Client: The site on this bacterial carrier domain-containing protein mixes exposed leucines with glutamates. How does a binder cover the greasy patches while accommodating the charges beside them?

The target sequence is: MLNVEDIEKEVTSIVAEVTELDRDEIWKKRDANFFKELEIDSLLALEILALIEKKFKIQIPEEKLVDITSLTATIDMTKSVLAESGRLQEA

My starting design, a 76-residue minibinder, is: MSEAEKKIARDLKIIIRRLENQNLGPDKVERVRREVDTPPEKFDEAIDILKDVARKSPILQGDLRDIRRELEEANQ

Backbone model:
Amino acid sequence: MLNVEDIEKEVTSIVAEVTELDRDEIWKKRDANFFKELEIDSLLALEILALIEKKFKIQIPEEKLVDITSLTATIDMTKSVLAESGRLQEA
Amino acid sequence: MSEAEKKIARDLKIIIRRLENQNLGPDKVERVRREVDTPPEKFDEAIDILKDVARKSPILQGDLRDIRRELEEANQ
């Protein structure tokens, strides 16, 4: 069981690693569009997805790649996948 | 390897990680992983193998097509 705060922390860390930005900086830009504002391309988005899969031991359908458009959207997608498998604590 | 070839190897490793996470073609993917740091002539073979493993993924097909184009440009 994973709570929302832990999911936010781990996904933020993954995105910071891929973008090579400080965690605080990427969090400030959490609503910024990955492709337009952060210069993240298709392969970096795929890397983010694959790292999330490994971190949380889940398989994310390819259709969810359209949701990797900002840090906030990526967190929401991850919470949705974990909730579907009964692993999300929403309190 | 050139900087372009280093980028190609890194991009291939991203695709390999995705395929490993999905347990698609594990024997073929493992073989490609061992060879991805090899000379550039092996990149074409790696791309072909990964395209076959990922045959049901339009997104990965597009990514592999882009990587092939990058390899062709690096060889000019």

Consultant: Every structure and outcome here is computed, with no assay behind it. Each mutant of the binder is compared with the current lead, initially your starting design.

Client: Binder R18, in helix 1, packs against target L46 and L49, forms a salt bridge with E53 and hydrogen-bonds to the I60 backbone. Would binding be better or worse after R18Y?

Consultant: Worse, the prediction says. Tyrosine keeps the leucine contacts but loses the salt bridge and hydrogen bond, so arginine's charged tip probably matters.

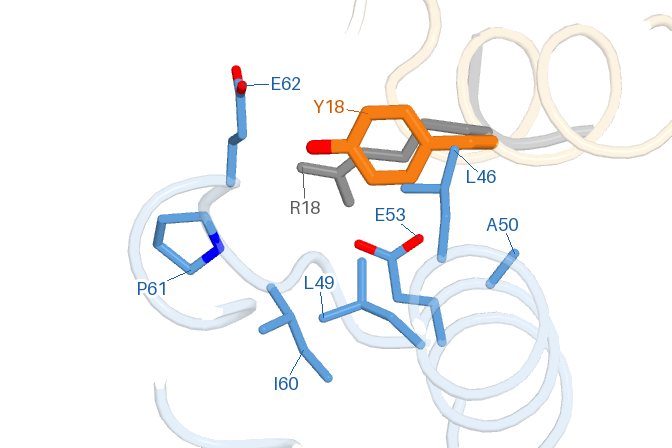
R18Y beside target L46, L49, E53 and I60, with the old side chain gray, the new one orange and target residues blue. Throughout, dashed lines are the polar contacts of just the one model drawn; the text goes by what most predictions agree on, which may be fewer bonds.

Client: Binder S57, in a loop, hydrogen-bonds to target E62. Would S57D count as affinity-maturing?

Consultant: No, predicted affinity erodes sharply, and no reliable binding arrangement emerges. Aspartate probably sets a negative charge against the glutamate.

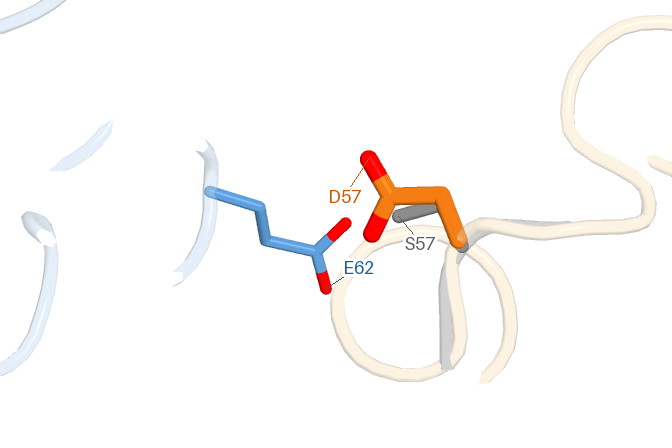
S57D laid onto the earlier design's pose, near target E62.

Client: I need something at least as good as the current lead. Does S57N, at that same contact with target E62, clear the bar?

Consultant: No, it is predicted to fall far short, with no dependable pose. Asparagine is neutral, so charge cannot explain both results. The loop may need serine's small size or hydroxyl geometry.

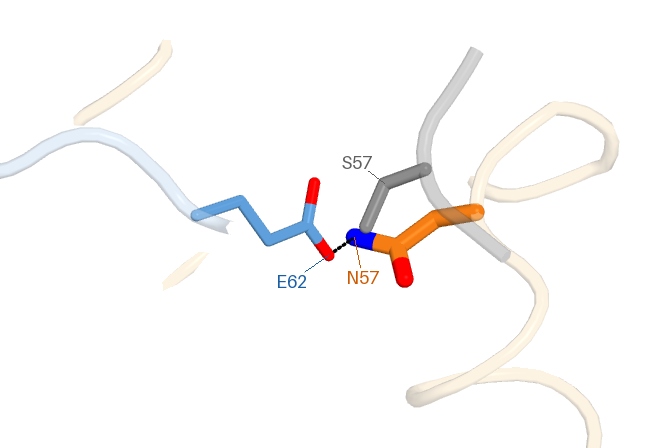
S57N near target E62.

Client: Binder I15, in helix 1, rests against target L43. Does I15M help or hurt?

Consultant: It hurts predicted binding badly, leaving the placement uncertain. Methionine is also hydrophobic, so isoleucine's compact, branched shape may be what counts.

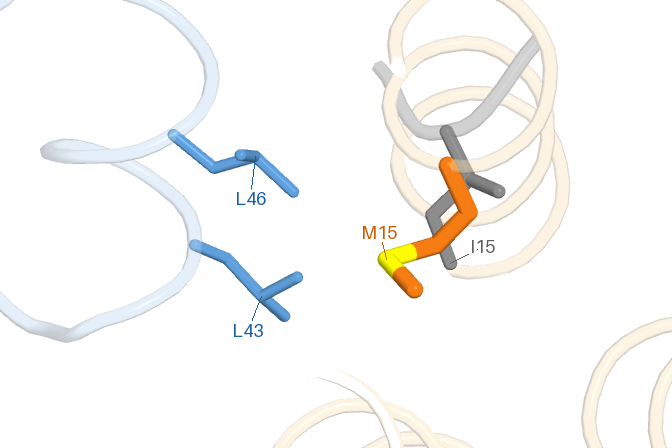
I15M near target L43 and L46.

Client: Would R18L mature affinity, replacing the arginine that reaches across the target's leucines to E53 and I60?

Consultant: No, expect a large loss, with no convincing complex. Leucine can make neither polar interaction, and it may also cover the leucines less well than tyrosine does.

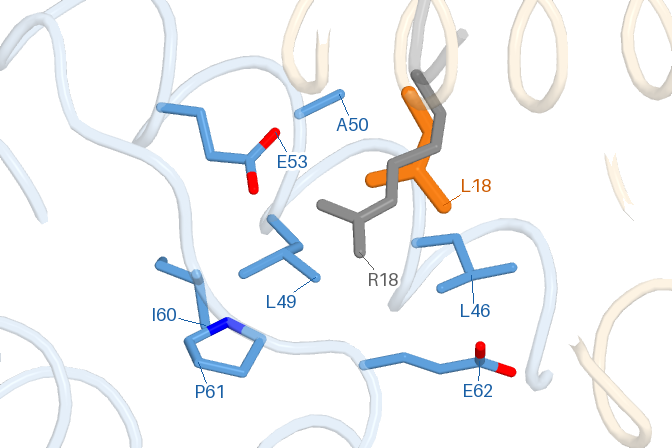
R18L near target L46, L49, E53 and I60.

Client: Binder N23, in a loop, has no consistent target contact. Does N23F at least match the current lead?

Consultant: No, it is predicted to be far weaker, without a settled pose. The contacts don't explain this, though the loop's own shape might depend on asparagine.

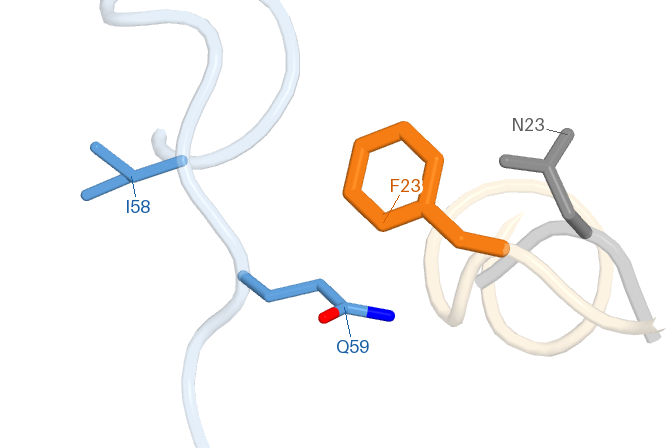
N23F near target I58 and Q59.

Client: Binder I14, in helix 1, sits against target L43, L46 and E47. Binder D63, in helix 4, hydrogen-bonds to target S42 and touches L43. Better or worse with I14W and D63E together?

Consultant: Much worse, computationally, and the docking becomes unreliable. Tryptophan could crowd the site and glutamate could overshoot the serine, but the pair doesn't separate those effects.

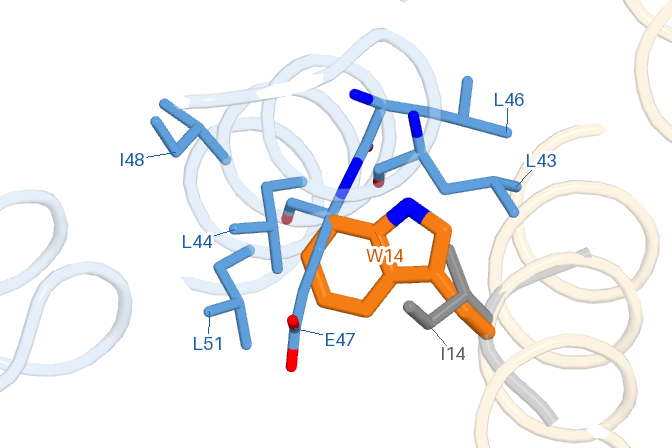
I14W laid onto the earlier design's pose, near target L43, L46 and E47.

Client: Is I14Y alone, at that contact with target L43, L46 and E47, an affinity-maturing mutation?

Consultant: No, modelled affinity drops steeply, and no clear pose remains. The ring is probably too bulky for the space isoleucine fills.

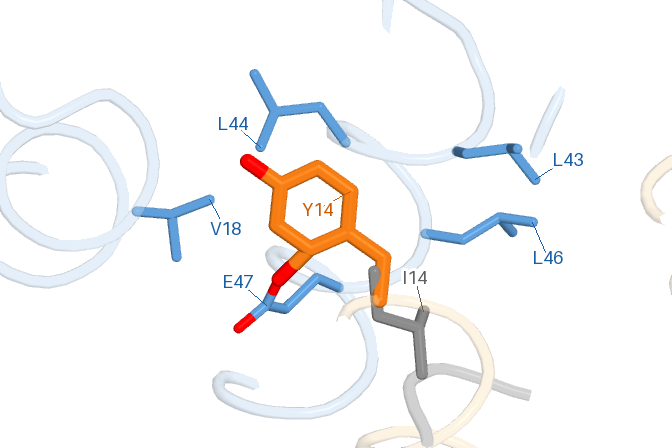
I14Y near target L43, L46 and E47.

Client: Binder N21, in helix 1, hydrogen-bonds to the target's A50 backbone and to E53, which it also packs against. Its own backbone bonds to target Q59. Does N21R meet my bar?

Consultant: No, the prediction misses it widely and gives no trustworthy arrangement. Arginine might seem suited to a glutamate, but it is probably too long to reproduce asparagine's close hydrogen bonds.

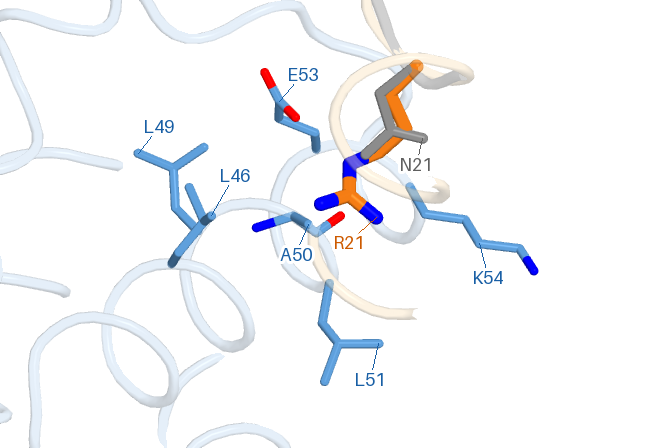
N21R laid onto the earlier design's pose, near target A50 and E53.

Client: Would I15F, where the binder's isoleucine touches target L43, bind better or worse?

Consultant: Far worse, apparently, with no firm placement predicted. As with methionine, a larger side chain may disturb how helix 1 sits.

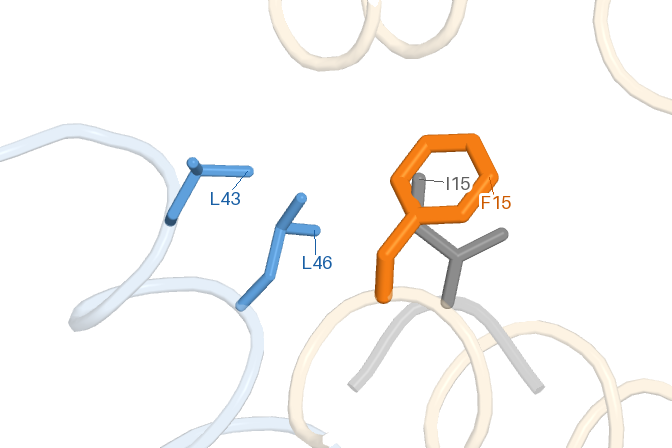
I15F near target L43 and L46.

Client: Binder D11, in helix 1, touches target L43, as does D63 alongside its bond to target S42. Would D11E with D63G mature affinity?

Consultant: No, computed affinity declines. Binder E11 still meets target L43, but G63 only grazes S42, L43 and L46, and the pose shifts. Binder I15, R17 and R18 lose target L43, A50 and L46 respectively. Binder Q22 picks up target E62, binder I59 picks up target L46, and binder D66 approaches the like-charged target D41. Losing the side chain at 63 may loosen the fit, though neither mutation is isolated.

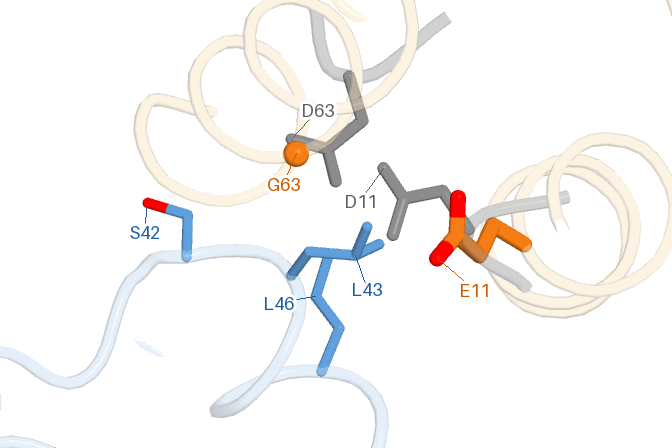
D63G and D11E near target S42, L43 and L46.

Client: Does D63H, changing that same partner of target S42 and L43, hold up against the current lead?

Consultant: Yes, it is predicted to surpass it by a wide margin, and becomes the current lead. Histidine lies against both residues, although the S42 hydrogen bond goes and binder I15 leaves target L43. A mostly neutral side chain probably suits this leucine, on an acidic target, better than a carboxylate does.

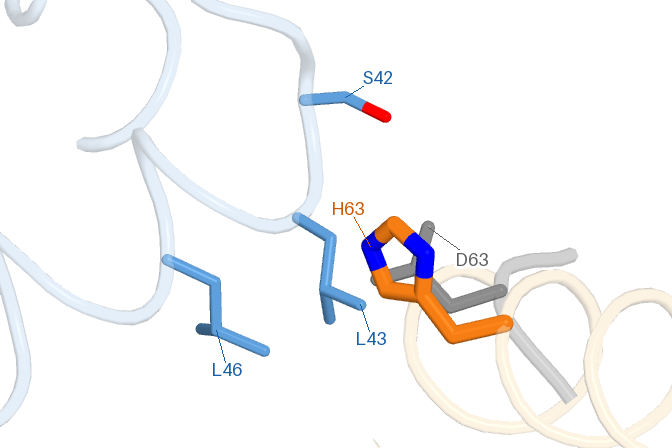
D63H near target S42, L43 and L46.

Client: Binder M1, at the chain's flexible start, makes no lasting target contact. Better or worse after M1P?

Consultant: Better, in the prediction, so M1P is carried forward. Proline makes no lasting contact either, so the interface offers no explanation.

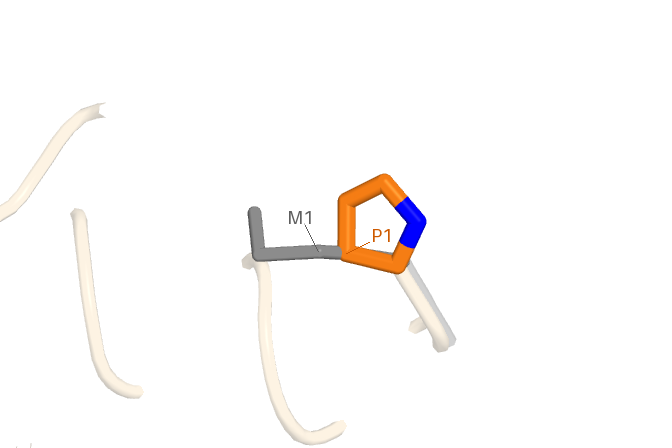
M1P, with no target residue close enough to draw.

Client: In the current lead, binder R17 in helix 1 forms a salt bridge with target E47 and packs against A50 and L51. Binder I59, in helix 4, touches target E62 and L65, with a backbone hydrogen bond to E62. Are R17L and I59V together affinity-maturing?

Consultant: Yes, predicted affinity rises, and both join the current lead. Binder L17 gives up the salt bridge but keeps target A50 and L51, while V59 preserves isoleucine's contacts. Leucine may suit that nonpolar patch and avoid repulsion from nearby target K54, but neither mutation can take the credit alone.

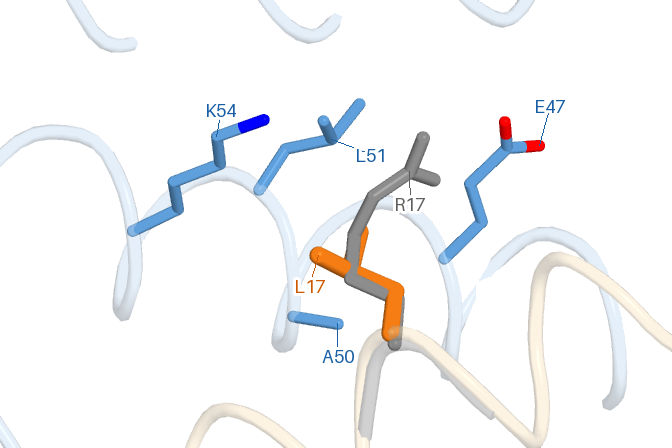
R17L near target E47, A50, L51 and K54.

Client: Binder R18 still holds target L46, L49, E53 and the I60 backbone. Does R18E clear the bar?

Consultant: No, it falls far below in the prediction. The binder adopts a different pose, with E18 against target F35, D41 and S42, hydrogen-bonding to the serine and its backbone. Repulsion from target E53 probably disfavors the original placement.

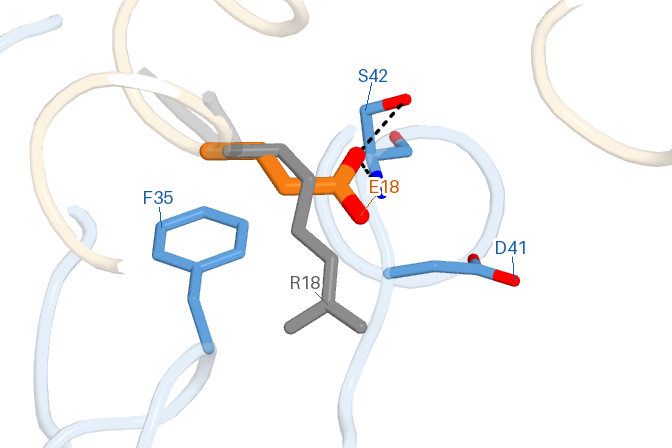
R18E, with the old binder laid onto the new pose, near target F35, D41 and S42.

Client: Binder H63 lies against target S42 and L43. Better or worse after H63Q?

Consultant: Neither, predicted binding is similar, and histidine stays. Glutamine hydrogen-bonds to target S42 and touches L43. Aspartate did both too, which suggests that shedding the negative charge while keeping a sizeable side chain matters more than having a ring.

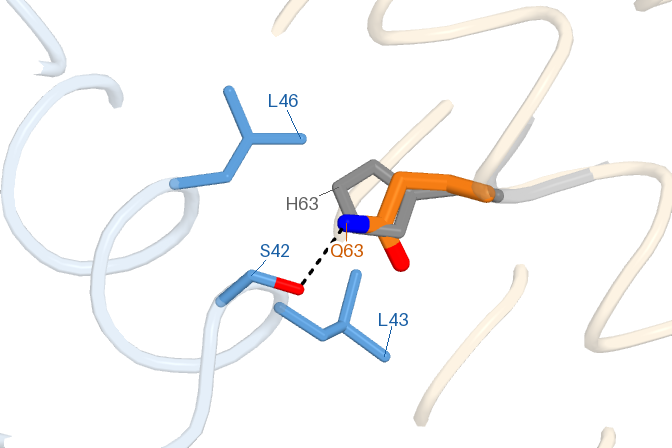
H63Q near target S42, L43 and L46.

Client: Binder I14 still contacts target L43, L46 and E47. Would I14Y mature affinity in the current lead?

Consultant: No, predicted affinity collapses here too, with no credible pose. The mutations elsewhere seem to have made no room for the ring.

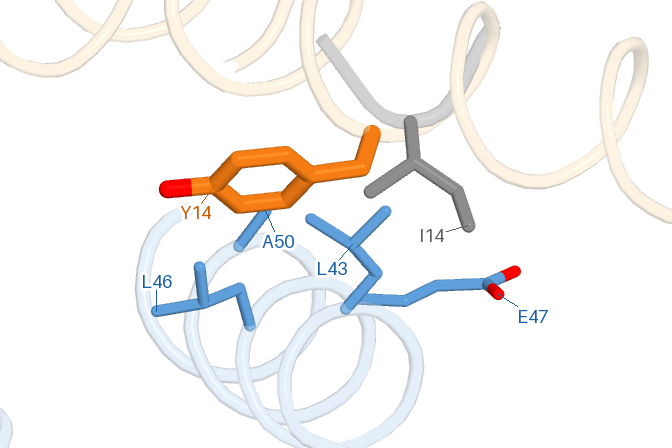
I14Y near target L43, L46, E47 and A50.

Client: And does I14L, among those same target residues, equal the current lead?

Consultant: No, it is expected to fall well short. Leucine keeps target L43 and E47 but loses L46, and binder L17 loses target L51. The two side chains are isomers, so where they branch seems to matter as well as their size.

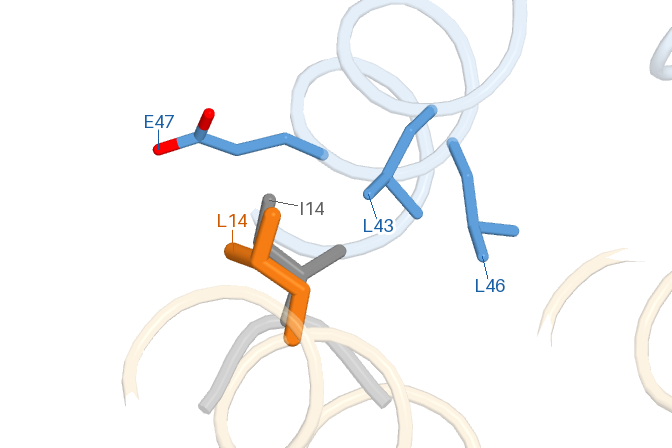
I14L near target L43, L46 and E47.

Client: Which design comes out best overall?

Consultant: The one carrying M1P, R17L, I59V and D63H. It is predicted to bind far better than the start, with a confidently modelled interface that also includes a hydrogen bond from binder Q22 to target E53.

Its sequence is: PSEAEKKIARDLKIIILRLENQNLGPDKVERVRREVDTPPEKFDEAIDILKDVARKSPVLQGHLRDIRRELEEANQ

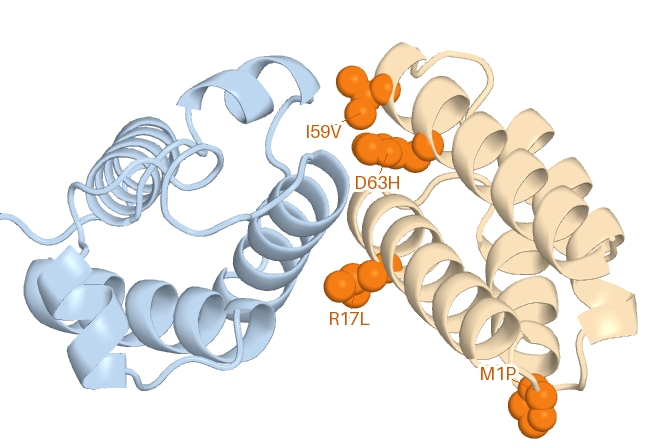
The final complex, with the target pale blue, the binder pale orange and side chains that differ from the start as orange spheres.

Client: So what does this target want from a binder?

Consultant: The predictions favor closely fitted hydrophobic contacts bordered by precise polar ones. On helix 1, they favor isoleucine at 14 against target L43 and L46, arginine at 18 spanning the leucines to target E53 and I60, and asparagine at 21 bonding to target A50 and E53. Serine at binder 57 suits target E62. On helix 4, histidine or glutamine at 63 covers target S42 and L43. Leucine at binder 17, over target A50 and L51, and valine at binder 59, against target E62 and L65, are favored as a pair. Proline at binder 1 helps for no evident reason.

The predictions disfavor aromatics or even leucine at binder 14, larger residues at 15, arginine at 21, phenylalanine at 23, asparagine at 57, and acidic side chains at 18, 57 or 63.